Editing a minibinder against a Campylobacter fetus acyltransferase

The starting design is a 76-residue minibinder that lays its first strand along a strand of the target, an acyltransferase from Campylobacter fetus (possibly one domain of it). A loop and the first helix cover the adjoining surface.

Target sequence: MEISRVQIGDNSEAAMGMHVIDDSDNEKCQLIIGKNVSIAAGATFVCCSEPSFSVNLKEISYVKENLIKKSTITIGDDTWIGANTTILPGVKIGKFCIIGAGSIVTKDVDDFSIAVGVPAKVIRKLKLTSSNKMYNYE

Starting binder sequence: SHRRRIYTLSAYDPDGRPVRIKLKELKKYLKRALERIDRRRRERGGPEEGEVLSARVEAKTKDGKIYYLLVIRRDV

Backbone model:
Amino acid sequence: MEISRVQIGDNSEAAMGMHVIDDSDNEKCQLIIGKNVSIAAGATFVCCSEPSFSVNLKEISYVKENLIKKSTITIGDDTWIGANTTILPGVKIGKFCIIGAGSIVTKDVDDFSIAVGVPAKVIRKLKLTSSNKMYNYE
Amino acid sequence: SHRRRIYTLSAYDPDGRPVRIKLKELKKYLKRALERIDRRRRERGGPEEGEVLSARVEAKTKDGKIYYLLVIRRDV
């Protein structure tokens, strides 16, 4: 993990057992964490994915061109990453999101979303209110 | 040669209980841990596939309490 490729905003916290899977040679593989992010125990950030020992499989053009991924993961401000989640390469999770525990996030998650499952799906959108709360869900 | 690395990060207090740390403070102590891991790798004559390296760094919370950051690196 190259420390220059990790960006972390203010007031973000992680519980124990955070895993980062990185490639020492890929300068494009970054982990960008916004401010006010909560990461629960056992979350895994897969910045790089390739079949190292499947030497013939990885030479198949479709696999090489579409399935071997080394790309930045982005977590937006005020997002809550649930315990034992896995975030795949190149995924952008927006601001004010909740990712349910045990989820595998394979695609981008828009701002103000609650996503759960394997693969994770948005089950609810959070909405703003004007009264005494900054944000409410529904 | 290009190699994947799996980093596992854990923090605990002097009694061994898990603690949460702020990620920005984690980056500071993570840098120290990674430098120690790199030094130990050089002393062994370079990395071998499947090798496990670790470092423990003493750190402080904003309110001055002591915790330990354990970083484990597995080269795969």

Binder Arg5, Tyr7 and Leu9 form backbone hydrogen bonds along the target strand from Gly17 to Asp22. Binder Arg20, Lys22 and Lys24 make salt bridges with target Glu13 or Asp10, while the binder helix faces target Met1, Ile3, Val6 and Ile8. All structures and outcomes here are computed, not measured. Each round edits the baseline, meaning the best design so far, and is compared with it.

1. The edit is K27L, in the binder helix, where Lys27 rests on target Ile3 and hydrogen-bonds to the backbone of target Val6. It is predicted to strengthen binding and enters the baseline. Leu27 gives up the hydrogen bond and packs against target Val6 and Ile8. These aliphatic side chains probably suit a leucine better than a charged lysine.

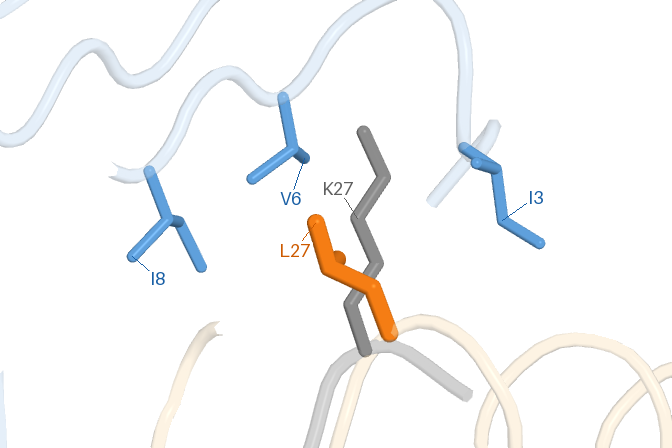
K27L is shown with the old side chain in gray, the new one in orange, and target Ile3, Val6 and Ile8 in blue. Each close-up shows one of several predicted models, with close polar atoms joined by dashes; the description keeps to bonds found in a majority of the models.

2. L9F changes the binder's first strand, where Leu9 pairs with the backbone of target Gly17 and Met18 and lies against the latter. The variant ranks better and is carried forward. Phe9 keeps these contacts and also reaches target Met1 and Val20. The larger ring likely covers this hydrophobic patch more fully.

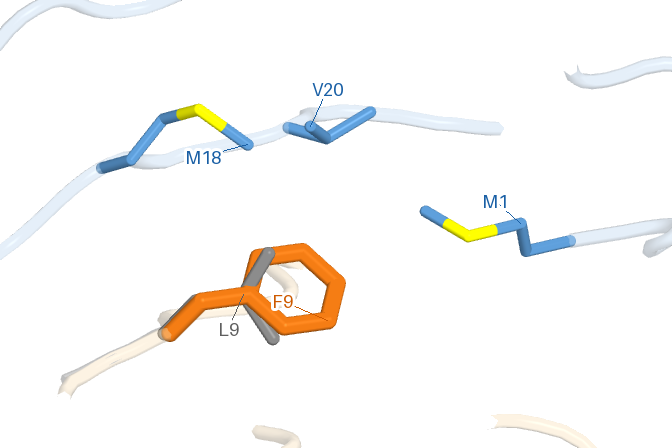
L9F is shown with target Met1, Met18 and Val20.

3. This round combines R3K, R5H and K60R. Binder Arg3 only grazes target Asp23 and Ser24, binder Arg5 pairs with the backbone of target Asp22 and touches Ser24, and binder Lys60 has no lasting target contact. The variant ranks far worse, so the baseline stands. No reliable bound arrangement emerges, and the old contacts do not explain so large a loss.

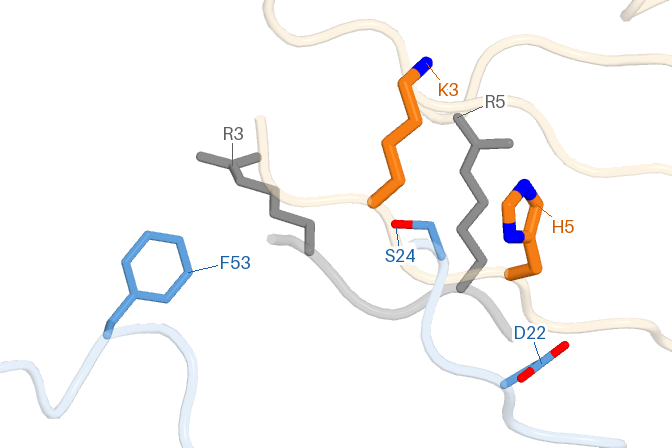
R5H and R3K appear with target Asp22, Ser24 and Phe53.

4. Y7I and L23Y come together. Binder Tyr7 lies against target Met1, Val20 and Asp22 and hydrogen-bonds to the backbones of the first two. Binder Leu23, in the helix, nestles among target Ile8, Ser12, Glu13, Ala14 and Met18. Predicted binding is greatly reduced, and both edits are dropped. The binder can no longer be placed with confidence. Tyrosine may be too bulky at position 23, or the ring at position 7 may be missed.

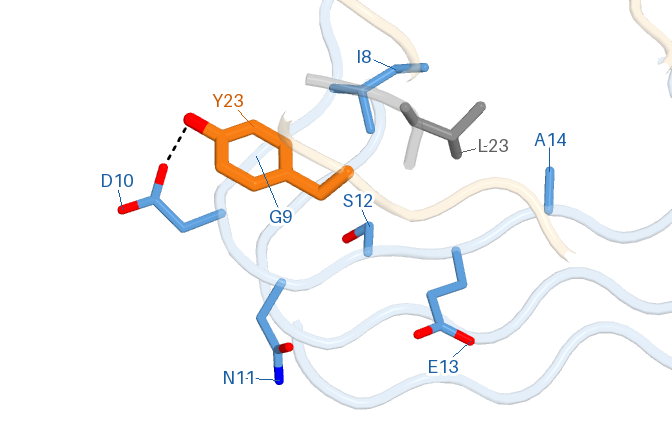
L23Y is drawn beside the target segment from Ile8 to Ala14.

5. The edits are F9L and K24S. Binder Phe9 covers target Met1, Met18 and Val20, and binder Lys24, in the helix, forms a salt bridge with target Asp10. The pair is predicted to bind much more weakly and is discarded. Leu9 retains only a backbone pairing with target Met18, and Ser24 hardly reaches the target loop. Lost packing and lost charge pairing could both contribute.

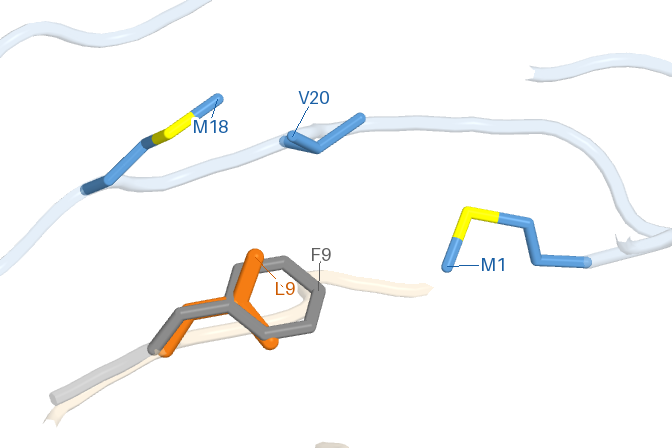
F9L is shown with target Met1, Met18 and Val20.

6. L27Q and L34V both alter the binder helix. Leu27 sits on target Ile3, Val6 and Ile8, whereas binder Leu34 just brushes target Met1 and Ile3. The variant ranks worse and is not kept. Gln27 hydrogen-bonds to the backbone of target Val6 but packs only against target Ile8, and Val34 stays marginal. As with the original lysine, a hydrogen bond at position 27 seems a poor substitute for nonpolar contact, though L34V may share the blame.

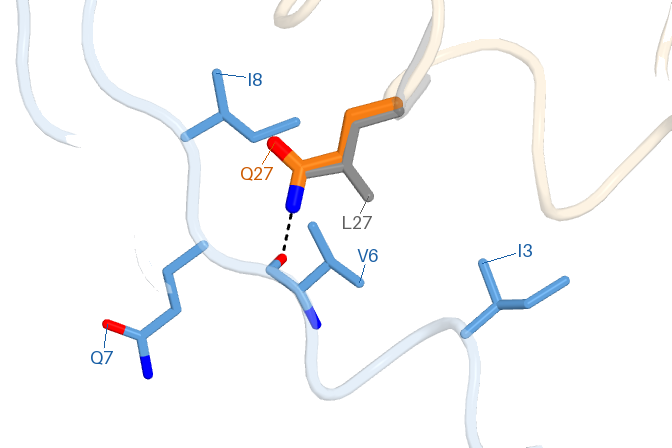
L27Q appears with target Ile3, Val6, Gln7 and Ile8.

7. R5H is paired with V76T. Binder Arg5 contacts target Asp22 and Ser24, and the binder's last residue, Val76, leans on target Phe53. Predicted binding is essentially unchanged, and the baseline stays. His5 preserves the backbone pairing with target Asp22, while packing against target Ser24 and Phe53 fades. Those side-chain contacts appear to matter little, and R5H alone is unlikely to explain round 3.

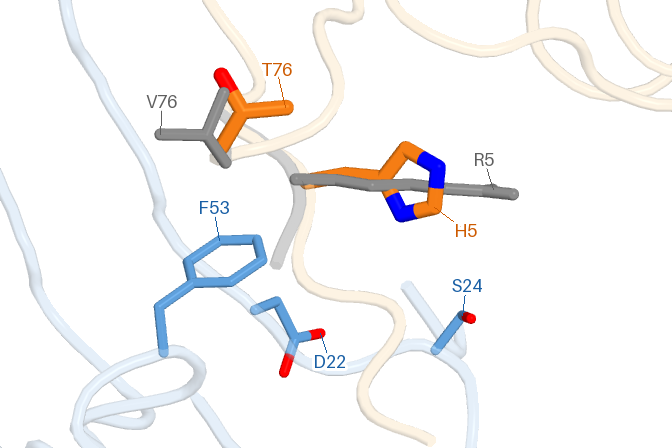
R5H and V76T are drawn with target Asp22, Ser24 and Phe53.

8. E49R and R56L change a binder loop and the second strand, at positions with no persistent target contact. The variant is predicted to bind more tightly and becomes the baseline. Arg49 now lies against target Phe53, which binder Val76 leaves, while Leu56 stays off the interface. Arginine can interact favorably with an aromatic ring, a plausible source of the gain, but neither edit is tested alone.

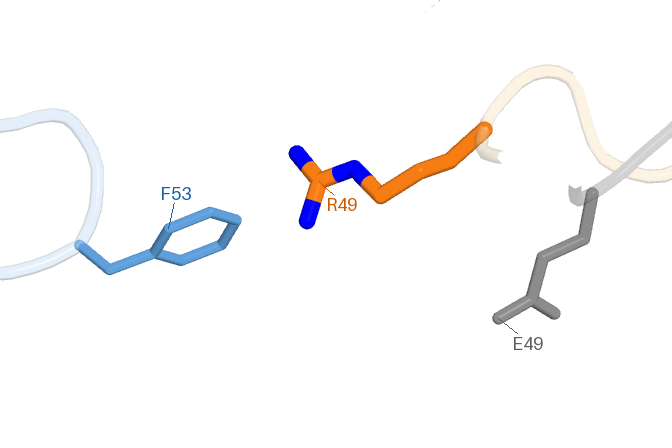
E49R is shown with target Phe53.

9. This round makes R3L, Y7Q and K22D. In the baseline, binder Arg3 hydrogen-bonds through its backbone to target Ser24, binder Tyr7 rests on target Met1 and Asp22, and binder Lys22 forms a salt bridge with target Glu13. The set ranks far worse and is dropped. Leu3 loses its hydrogen bonds, Gln7 keeps only the backbone pairing with target Val20, and Asp22 of the binder puts a negative charge near target Glu13. Repulsion and lost packing probably outweigh a new salt bridge from binder Arg5 to target Asp22.

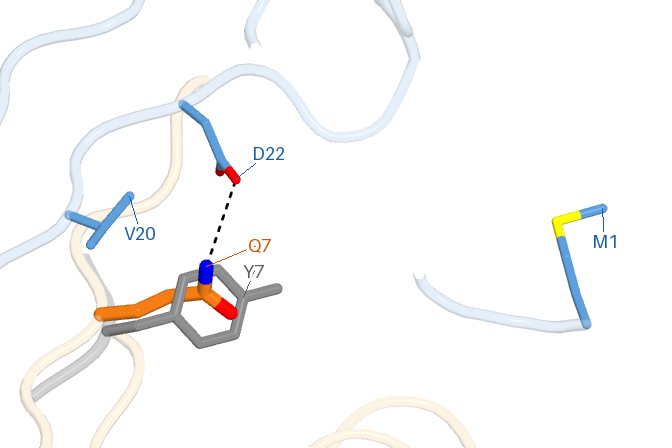
Y7Q appears with target Met1, Val20 and Asp22.

10. The edits are P18G and L34V. Binder Pro18, in a loop, touches target Met16, and binder Leu34 now packs against target Met1 and Ile3. Together the edits are predicted to weaken binding, and neither is kept. Gly18 and Val34 scarcely meet the target, and binder Leu30 loses target Ile3. The smaller residues likely leave nonpolar surface uncovered, and glycine may also loosen the loop.

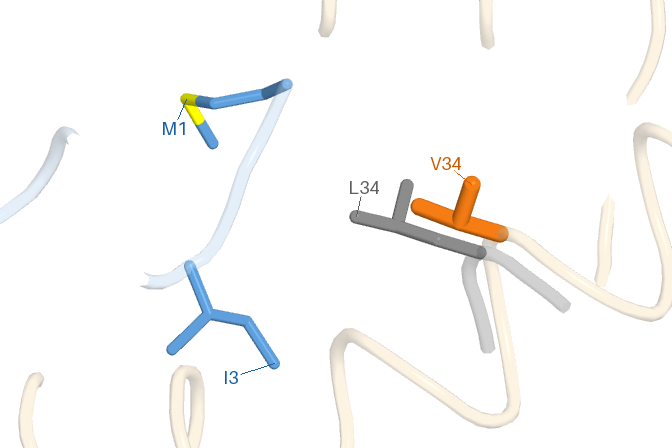
L34V is drawn with target Met1 and Ile3.

11. R5Y, V19I and R36E are made together. Binder Arg5 contacts target Asp22 and Ser24, while binder Val19, in a loop, and Arg36, in the helix, have no stable target partners. Predicted binding is improved, and all three edits join the baseline. Tyr5 keeps just the backbone pairing with target Asp22, the other two remain off the interface, and binder Arg49 leaves target Phe53. The contacts do not explain the gain.

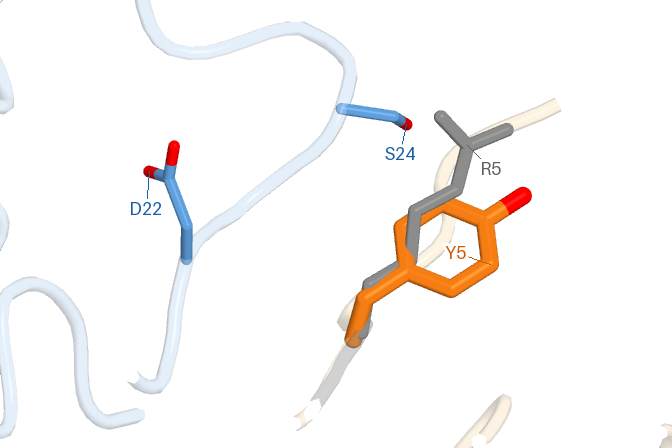
R5Y is shown with target Asp22 and Ser24.

12. L23N replaces the binder leucine that sits among target Ile8, Ser12, Glu13, Ala14, Met18 and Ile33 and pairs with the Ser12 backbone. The variant ranks far worse, leaving the baseline in place. It yields no dependable model of the complex. Asparagine is close to leucine in size, so its polarity is the likely problem in this largely hydrophobic pocket.

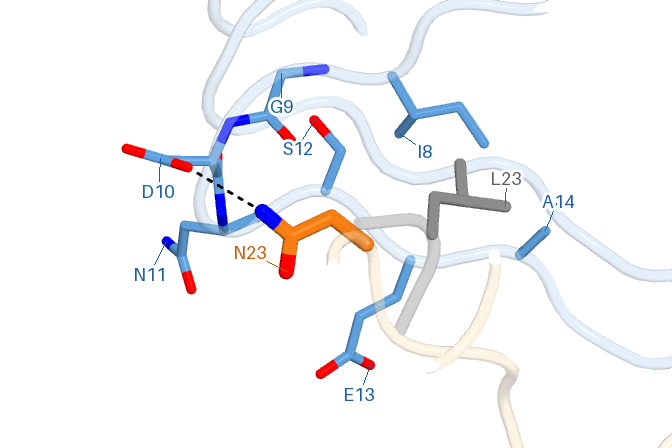
L23N appears beside target residues Ile8 through Ala14.

13. T8L edits the binder's first strand, where Thr8 lies against target Gly17 and His19 and hydrogen-bonds to the histidine. It is predicted to weaken binding sharply and is discarded. Leu8 touches the same residues but has no hydroxyl to make that bond. Binder His2 also loses its contacts with target Asp23. A small polar partner for target His19 seems important, and threonine's preference for strands may help too.

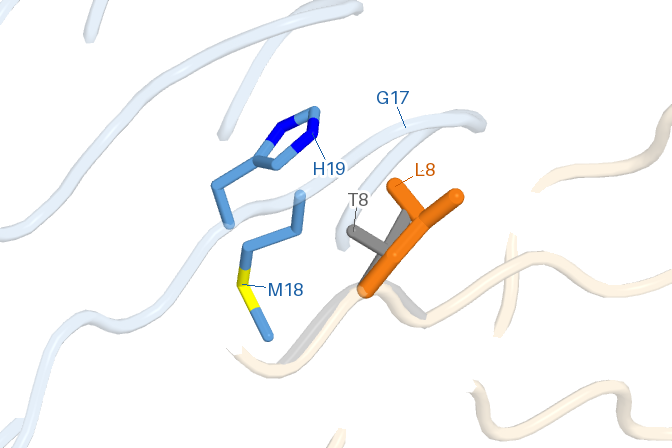
T8L is drawn with target Gly17, Met18 and His19.

14. I21S is combined with L30F. Binder Ile21, in a loop, meets target Ala14 through both packing and backbone pairing, and binder Leu30 rests on target Ile3. Predicted binding is reduced, so the baseline holds. Ser21 keeps only the backbone pairing, Phe30 finds no consistent contact, and binder Leu27 slips off target Val6. Thinner hydrophobic packing is the likely cost, and either edit could be responsible.

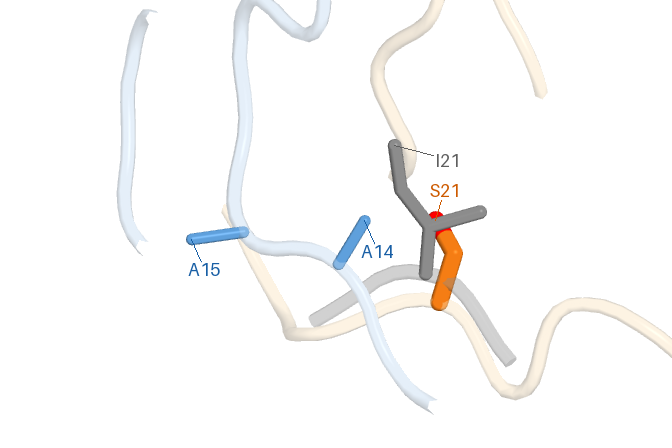
I21S is shown with target Ala14 and Ala15.

15. The edit is L23H, at the binder leucine enclosed by target Ile8, Met18, Ile33 and the loop from Ser12 to Ala14. This variant is predicted to bind far more weakly and is set aside. Its position on the target is too uncertain to assign contacts. Taken with asparagine and, less directly, tyrosine, the result suggests that the pocket prefers a compact aliphatic side chain to one bearing polar groups.

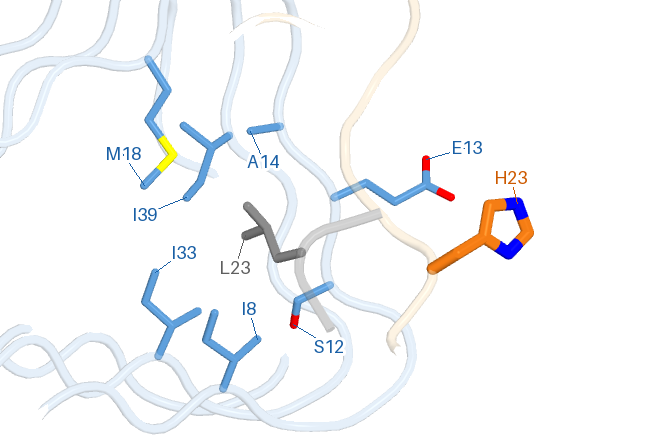
L23H is laid onto the earlier design's pose, with target Ile8, Ser12, Glu13, Ala14, Met18, Ile33 and Ile39.

16. R3Y accompanies F9L. Binder Arg3 bonds through its backbone to target Ser24, and the ring of binder Phe9 contacts target Met1 and Val20. The variant ranks worse and is not carried forward. Tyr3 preserves the backbone bonds, while Leu9 keeps the strand pairing but packs only against target Met18. Since round 2 isolates the opposite edit, losing the ring at position 9 is the likelier cause.

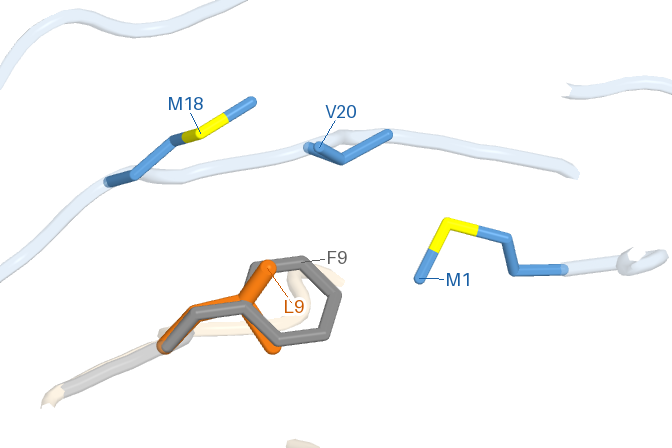
F9L appears with target Met1, Met18 and Val20.

17. S10N and L70Q change the binder's first and third strands. Ser10 hydrogen-bonds to the backbone of target Gly17, and binder Leu70 has no sustained target contact. The variant ranks better and becomes the baseline. Asn10 keeps the bond, and Gln70 remains off the interface. Elsewhere, binder Arg49 regains target Phe53 and binder Leu23 loses target Ile33. These shifts do not clearly explain the gain or tie it to either edit.

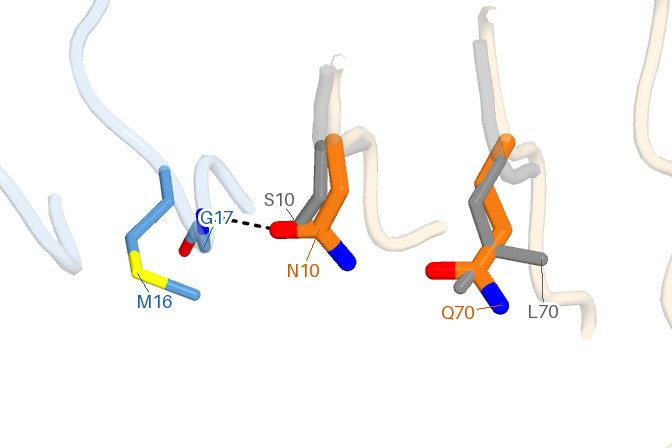
S10N and L70Q are shown with target Met16 and Gly17.

The best design overall is the baseline after round 17, carrying R5Y, L9F, S10N, V19I, K27L, R36E, E49R, R56L and L70Q. It ranks far better than the start, and its interface is predicted with confidence.

Final binder sequence: SHRRYIYTFNAYDPDGRPIRIKLKELLKYLKRALEEIDRRRRERGGPERGEVLSALVEAKTKDGKIYYLQVIRRDV

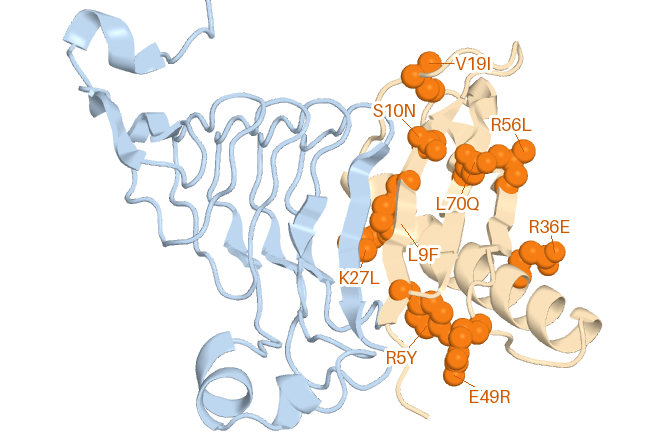
The final complex is shown with the target in pale blue, the binder in pale orange, and side chains that differ from the start as orange spheres.

Against this target, the predictions favor a binder strand paired with the target backbone from Gly17 to Ser24, with hydrophobic packing alongside. Single edits give the clearest evidence, at four binder positions. They favor threonine at 8 to hydrogen-bond with target His19, phenylalanine at 9 to cover target Met1, Met18 and Val20, leucine at 23 for the pocket by target Ile8 and Ala14, and leucine at 27 against target Val6 and Ile8.

Combined edits suggest, less firmly, keeping binder Tyr7 on target Met1, nonpolar contacts from binder Pro18, Ile21, Leu30 and Leu34, and positive charges at binder positions 22 and 24 opposite target Glu13 and Asp10. Binder position 5 appears to work through its backbone and accepts varied side chains. The predictions argue against polar groups at binder position 23 or 27, leucine at 8 or 9, and probably a negative charge facing target Glu13.